# Mutating a nanobody against an ArpU family regulator

The target was a phage transcriptional regulator of the ArpU family from Lactobacillus.

Target sequence: MAGFMGVKIVSLADLNFDKEKTISKAKNFLENDFPDIMNYSGLPVTYLSSPLLDPTGVHGGGNVNRQPDQFLKAIEQQDKYDAIVKDCENATRAVVEAMNSCPDTERDPYRKILVRRYVKNDFAQWIYNDMNYSPRTYGRKRDEALYIFAQHLERYRKKYNAERLIPVLMVHG

Starting nanobody, numbered sequentially and not by an antibody scheme: QLQLVESGGGLVQAGGSMRLSCAASRNISDFSVGWHRQAPGKQRELVAKINYNLPIYADSVKGRFTISRDNTKNTVYLQMNSLKVEDTAVYYCAALDSNTGQRYWGQGTQVTVSS

Predicted complex (target, then binder):
């Protein structure tokens, strides 16, 4: 329990949000939704792992999911698939830019944790062993990173017009 | 808890169509929903799912199957057209709570496609 005396002052935004539910929702989004978005984008993992996204990055030929509608002609179905791929590219960039906006220092390696775990899909054990963290310390740092990521993602989902594919992760208290 | 109950399965001739329904016991707007199937002697495989607003299909059913949902009825649908004998399987409704990560399964409905 934190009181006003002897604890770090938190921002007013933190007082309006449920930190634990926000972390859980961010984790579930990155584990269960983002891999499909990233796969449809066709963007290569090596490009997405860069701390600065190069605007001349490779446009990959990932799986294009065709989803015909009984009222759609083949040309109209192709246009829908192209729109989905573009939306997934934008959403992937929004997610990765939010990760790249997180601290990436020796003390607070939040960007590195997020990119390794959720873009490169490294096992958590490899990540915390490389960082000389216990699993408990890794869990705490990962949860801190997820919360900061969720805050940044709100701005980037709007910047990239990705709100259709990326839900609001910040959960009100 | 979330309960999922599938219906609409049965026997159909190859080339025919069938619509599966999955009734959820409560609101599923915050769920990723989908259909999986398991043929005899095979592992359960994804058929189709909706991640938030992104529908995803297995390669074997693209162009033939359509997943949809009606959140006002707490129901998920799978429209299956141009059915093949290879589509014969038990079809399971699945839901994933996007807030908690908890996954739920229905008991399945048999689809049999005869030549």
């Amino acid at each position: 329990m934190a009181g006003f005396m002897g604890v770090k002052i938190v921002s007013l935004a933190d007082l309006n949000f449920d930190k634990e539910k926000t972390i859980s929702k961010a984790k579930n989004f990155l584990e269960n939704d983002f891999p499909d978005i990233m796969n449809y984008s066709g963007l290569p993992v090596t490009y997405l792992s860069s701390p600065l996204l190069d605007p001349t990055g490779v446009h990959g030929g990932g799986n294009v999911n065709r989803q015909p509608d009984q009222f759609l002609k083949a040309i109209e179905q192709q246009d829908k698939y192209d729109a989905i791929v573009k939306d997934c590219e934008n959403a992937t960039r929004a997610v990765v830019e939010a990760m790249n906006s997180c601290p990436d220092t020796e003390r607070d390696p939040y960007r590195k944790i997020l990119v390794r775990r959720y873009v490169k899909n490294d096992f958590a054990q490899w990540i915390y062993n490389d960082m000389n963290y216990s699993p408990r310390t890794y869990g705490r740092k990962r949860d801190e990173a997820l919360y900061i990521f969720a805050q940044h993602l709100e701005r980037y989902r709007k910047k990239y017009n990705a709100e259709r594919l990326i839900p609001v992760l910040m959960v009100h208290g | 808890q979330l309960q999922l109950v599938e219906s609409g399965g049965g026997l159909v001739q190859a080339g025919g169509s069938m619509r599966l329904s999955c009734a959820a016991s409560r609101n599923i707007s915050d769920f990723s929903v989908g259909w999986h199937r398991q043929a005899p002697g095979k592992q359960r495989e994804l058929v189709a799912k909706i991640n938030y607003n992104l529908p995803i299909y297995a390669d074997s059913v693209k162009g033939r199957f359509t997943i949809s949902r009606d959140n006002t009825k707490n129901t998920v649908y799978l429209q299956m057209n141009s059915l093949k004998v290879e589509d014969t399987a038990v079809y399971y409704c699945a839901a994933l709570d996007s807030n908690t990560g908890q996954r739920y399964w229905g008991q399945g409905t048999q689809v049999t496609v005869s030549s």

All structures and binding effects described here were computed, and none was measured.

## 1. K49H

The CDR2 mutation K49H lowered predicted affinity sharply. In the starting design, Lys49 formed a salt bridge with the target's Asp36, whereas the histidine candidate could not be placed reliably on the target. Histidine is shorter and mostly neutral, so it probably lacked both the reach and the charge for that pairing.

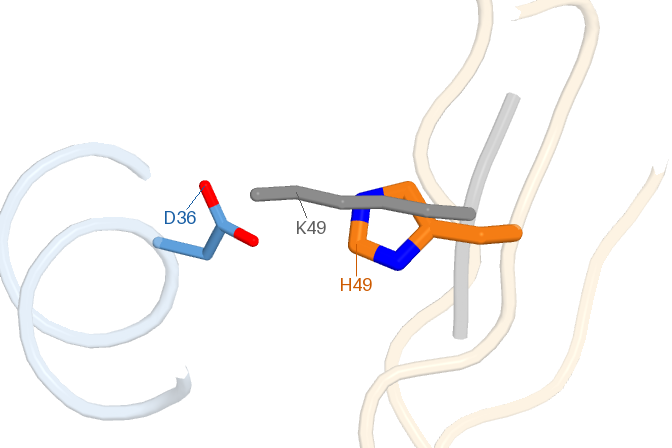
K49H beside the target's Asp36, with the old side chain in gray, the new one in orange and the target in blue. Each close-up shows one of several predicted models, with close polar atoms joined by dashes; only those that persist from model to model count as bonds in the text.

## 2. S98Y

S98Y, in CDR3, brought a predicted gain, and this candidate became the parent. Ser98 had made a hydrogen bond through its backbone to the target's Asn28. Tyrosine kept it, and also packed against and hydrogen-bonded to the target's Asp33.

The pose shifted, adding a salt bridge from binder Asp30 to target Lys25 and a hydrogen bond from binder Asn51 to the backbone of target Asn32. The gain may have come from both the tyrosine's longer reach and this repositioning.

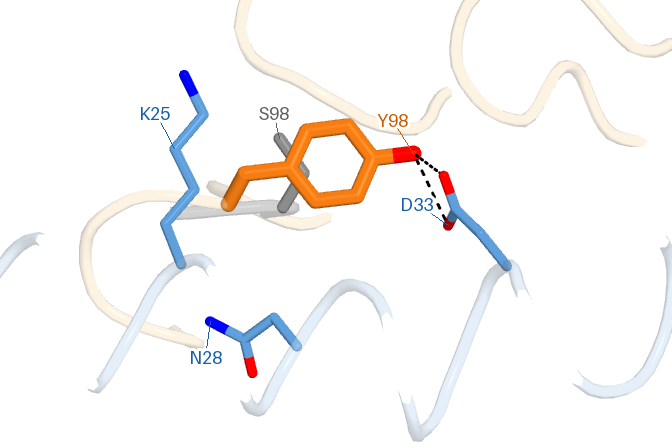
S98Y with the target's Lys25, Asn28 and Asp33.

## 3. Y52R

With Y52R in CDR2, predicted affinity was far lower than the parent's. Tyr52 lay against a target loop, touching Arg164, Leu165, Ile166 and Pro167, and arginine retained all but Ile166. Elsewhere, binder Leu54 lost target Leu165, while binder Asn51 gained a hydrogen bond to target Asp33. A flexible cation was probably a poor substitute for a ring on this largely nonpolar stretch, especially beside another arginine.

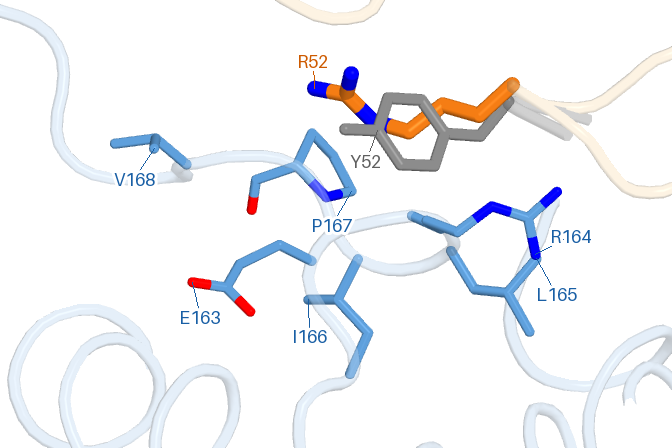
Y52R at the target's Glu163 to Val168, with the old binder laid onto the new pose.

## 4. Y98R

Y98R was disfavored by the calculation. Arginine formed a salt bridge with the target's Asp33, but gave up the tyrosine's packing and hydrogen bond there, along with the backbone bond to target Asn28. The bridge from binder Asp30 to target Lys25 also disappeared. One new charge pair apparently could not repay these losses, and Tyr98 stayed.

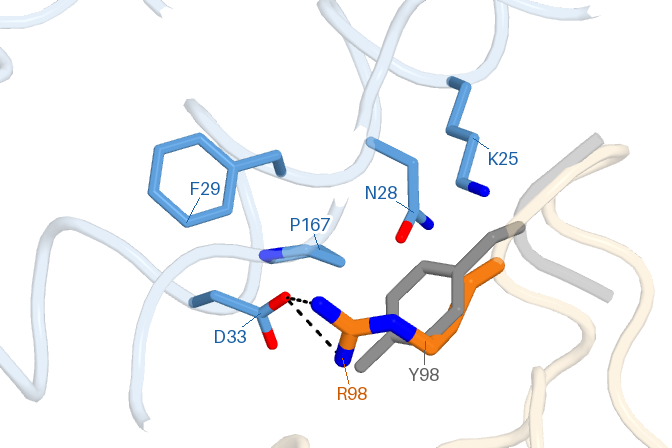
Y98R among the target's Lys25, Asn28, Phe29, Asp33 and Pro167.

## 5. L54F

A large predicted loss followed L54F in CDR2. Leu54 sat against a hydrophobic patch formed by the target's Ile37, Tyr40, Cys88 and Leu165. Phenylalanine occupied much the same place, exchanging Ile37 for Ile84. That exchange hardly explained so large an effect, though the flat, bulkier ring may have fitted less well than the branched leucine.

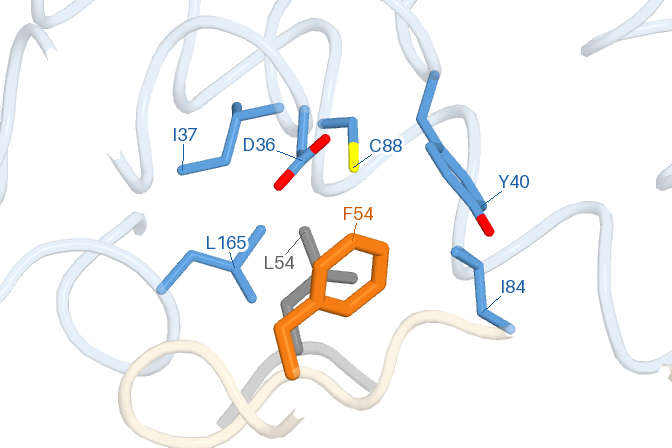
L54F with the target's Ile37, Tyr40, Ile84, Cys88 and Leu165.

## 6. N51D and L96I

Combining N51D in CDR2 with L96I in CDR3 made predicted affinity fall steeply. In the parent, Asn51 packed against the target's Asp33 and hydrogen-bonded to its Asp36 and the backbone of its Asn32, while binder Leu96 rested on that same Asn32. No trustworthy complex emerged for the candidate, and this result alone could not divide the blame between the mutations.

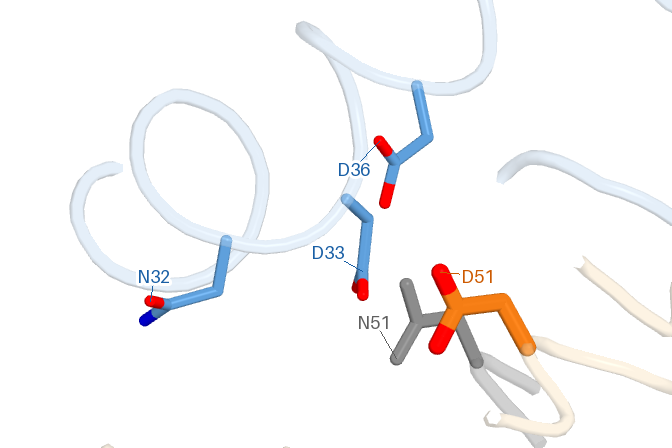
N51D in the double mutant, with the target's Asn32, Asp33 and Asp36.

## 7. N51D

N51D alone also caused a large predicted loss, again leaving the binding mode uncertain. Aspartate resembles asparagine in shape, but replaces a hydrogen-bond donor with a negative charge, which the target's Asp33 and Asp36 would likely repel. This mutation was enough to account for the previous result, so the effect of L96I remained unknown.

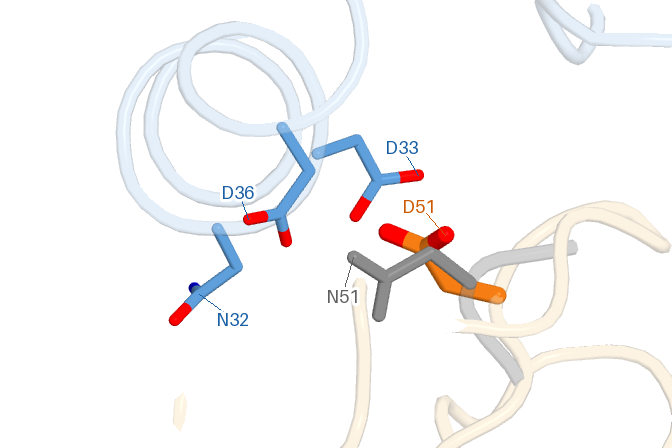
N51D laid onto the parent's pose, beside the target's Asn32, Asp33 and Asp36.

## 8. G101Y

The calculation strongly disfavored G101Y in CDR3. Gly101 only grazed the target's Ser24 and Asn28, yet with tyrosine there the nanobody had no dependable placement. Glycine takes little room and permits unusual backbone angles, and either property may have mattered to the loop.

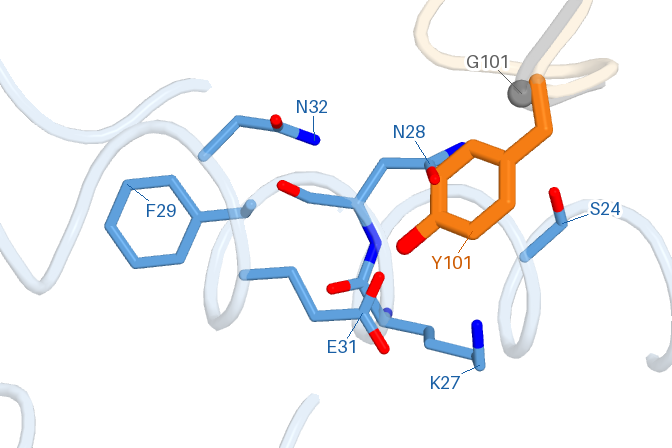
G101Y laid onto the parent's pose, near target residues including Ser24, Asn28 and Asn32.

## 9. N53R

Predicted affinity fell far below the parent's with N53R in CDR2. Asn53 had packed against the target's Arg164 and hydrogen-bonded to its backbone. Arginine kept only the packing, and binder Leu54 lost contact with target Leu165. The small neutral amide probably suited this backbone better than a long side chain that brought two positive charges together.

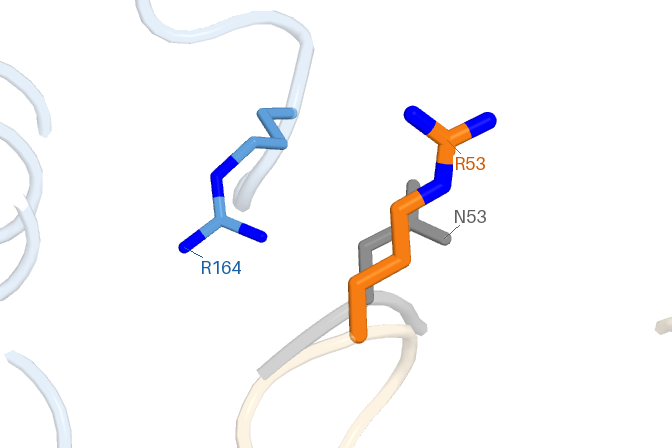
N53R next to the target's Arg164.

## 10. G101H

G101H gave a much lower predicted affinity. As with tyrosine, a residue at the fringe of the interface was replaced and no convincing complex resulted. The glycine's faint contacts explained neither loss, but the two results suggested that this part of CDR3 could not accommodate a ring.

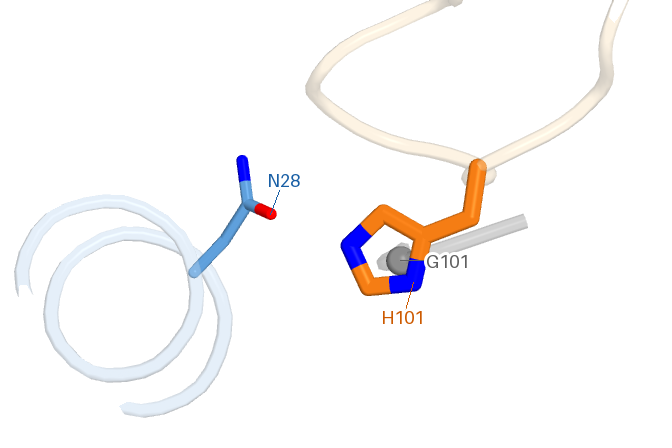
G101H beside the target's Asn28.

## 11. Y52E

Y52E produced a large predicted loss. The tyrosine's packing along the target's Arg164 to Pro167 gave way to an unresolved binding mode. Although glutamate could in principle pair with Arg164, both charges had now fared badly at binder position 52, which suggested a need for an uncharged packing surface.

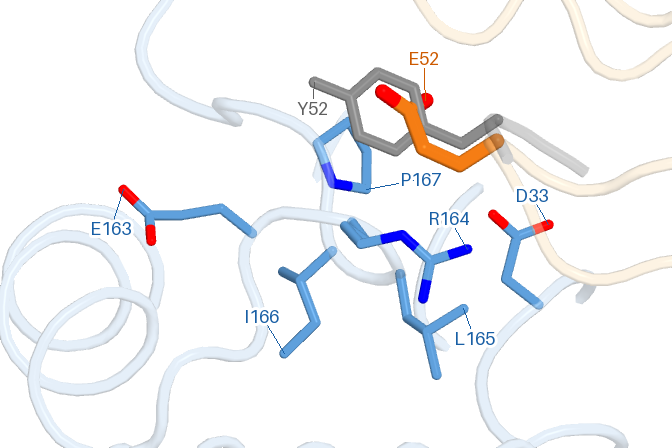
Y52E with the target's Asp33 and Glu163 to Pro167.

## 12. N51K and T100Y

The candidate carrying N51K and T100Y was heavily disfavored by the calculation, and its position on the target was uncertain. Lysine replaced the hydrogen-bonding Asn51 near the target's Asp33 and Asp36, while tyrosine replaced a CDR3 threonine that merely brushed the target's Ser24 and Asn28. Lysine may have been too long despite its complementary charge, or tyrosine may have crowded the loop. Neither was tested alone.

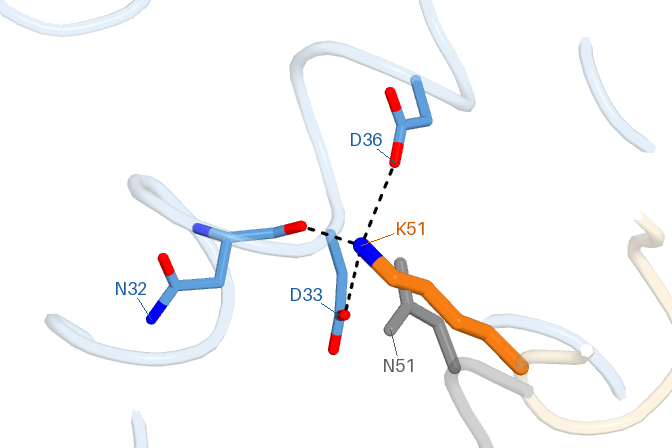
N51K with the target's Asn32, Asp33 and Asp36.

## 13. I56F

After I56F in CDR2, predicted affinity dropped sharply. Ile56 had leaned on the target's Asp36 and Tyr40, one helical turn apart, but the phenylalanine candidate yielded no reliable structure of the complex. As at binder position 54, a branched aliphatic side chain seemed to fit where a larger ring did not.

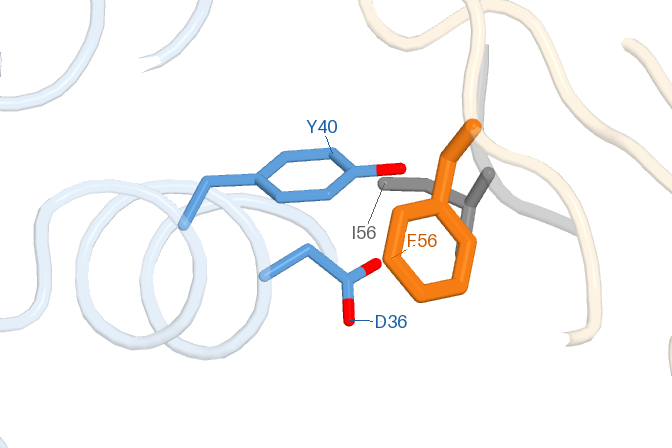
I56F at the target's Asp36 and Tyr40.

## 14. F31G and L96Y

Together, F31G in CDR1 and L96Y in CDR3 raised predicted affinity, and both joined S98Y in the parent. Leu96 had simply packed against the target's Asn32. Tyr96 packed against and hydrogen-bonded to both Asn28 and Asn32, as suits a ring with a polar tip facing two amides.

Nearby, binder Tyr98 gained packing with target Pro167, and binder Asn99 a hydrogen bond to target Lys25, while their respective backbone bonds to target Asn28 and Ser24 were lost. Binder residue 31 made no lasting contact before or after. The contacts therefore pointed to Tyr96, but an indirect contribution from Gly31 could not be excluded.

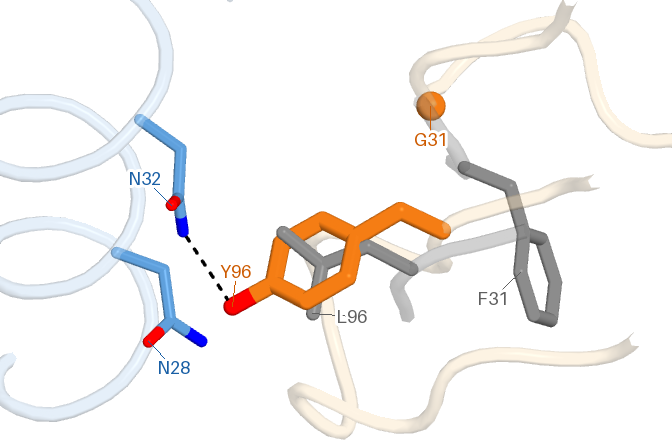
L96Y and F31G, with the target's Asn28 and Asn32.

## 15. N51I

N51I was favored by the calculation and carried forward. Isoleucine gave up the hydrogen bond to the target's Asp36, kept the packing against its Asp33, and reached its Ile37 and Leu165. A site flanked by acids thus also offered nonpolar surface, and covering it plausibly outweighed the lost bond.

The pose shifted as well. Target Asp33 gained a hydrogen bond from binder Ser32 and a salt bridge from binder Lys49. Target Lys25 gained packing with binder Asp30 and lost it with Tyr98, and binder Asn53 lost a hydrogen bond to the backbone of target Arg164.

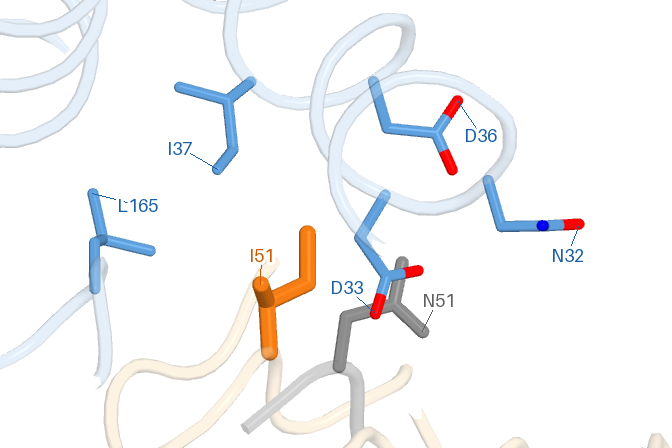
N51I among the target's Asn32, Asp33, Asp36, Ile37 and Leu165.

## 16. Y52H

Y52H left predicted affinity essentially unchanged, and the parent was retained. Histidine packed against the target's Arg164 and Leu165 but no longer touched Ile166 or Pro167. Arginine had kept more of this contact and fared far worse, so a largely neutral ring probably mattered more than coverage of the whole loop.

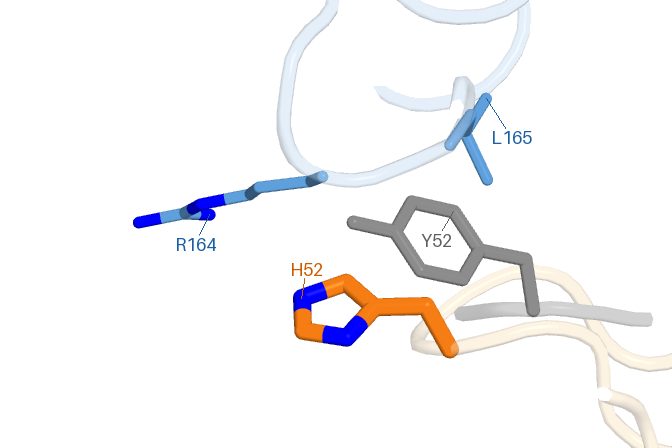
Y52H at the target's Arg164 and Leu165, with the old binder laid onto the new pose.

## The final design and what the predictions favored

The best design carried F31G, N51I, L96Y and S98Y. Its predicted affinity was far higher than that of the starting nanobody, and its interface was modelled with confidence.

Final sequence: QLQLVESGGGLVQAGGSMRLSCAASRNISDGSVGWHRQAPGKQRELVAKIIYNLPIYADSVKGRFTISRDNTKNTVYLQMNSLKVEDTAVYYCAAYDYNTGQRYWGQGTQVTVSS

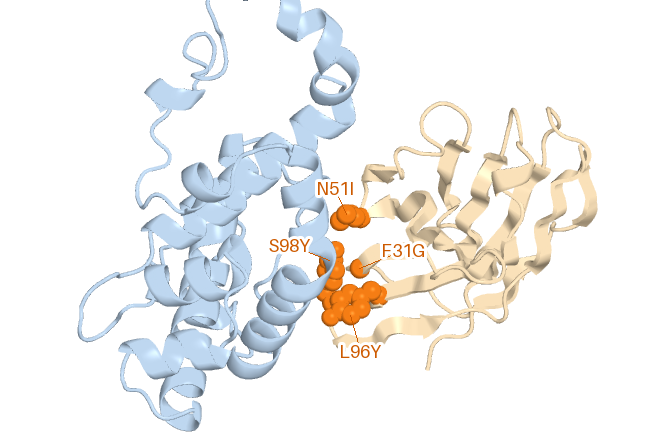
The final complex, with the target in pale blue, the binder in pale orange and the side chains changed from the start as orange spheres.

CDR2 and CDR3 carried most of the interface. In CDR2, the predictions favored Lys49, paired with the target's Asp33 and Asp36, and branched aliphatic side chains at positions 51, 54 and 56. In the final model, Ile51 covered the target's Ile37 and Leu165, Leu54 met its Ile84, Asp87 and Leu165, and Ile56 met its Asp36 and Tyr40. Facing the target's Arg164 loop, the calculation preferred tyrosine or histidine at 52 and the small, polar asparagine at 53.

In CDR3, the favored design used tyrosines at 96 and 98 to combine packing with hydrogen bonds along the target's Asn28, Asn32 and Asp33, and it kept glycine at 101. CDR1 added polar support, with Asp30 meeting target Lys25 and Ser32 meeting target Asp33.

The predictions argued against histidine at 49, aspartate at 51, either charge at 52, arginine at 53 or 98, phenylalanine at 54 or 56, and rings at 101. No candidate that introduced a charged residue was favored, even where an opposite charge lay nearby on the target.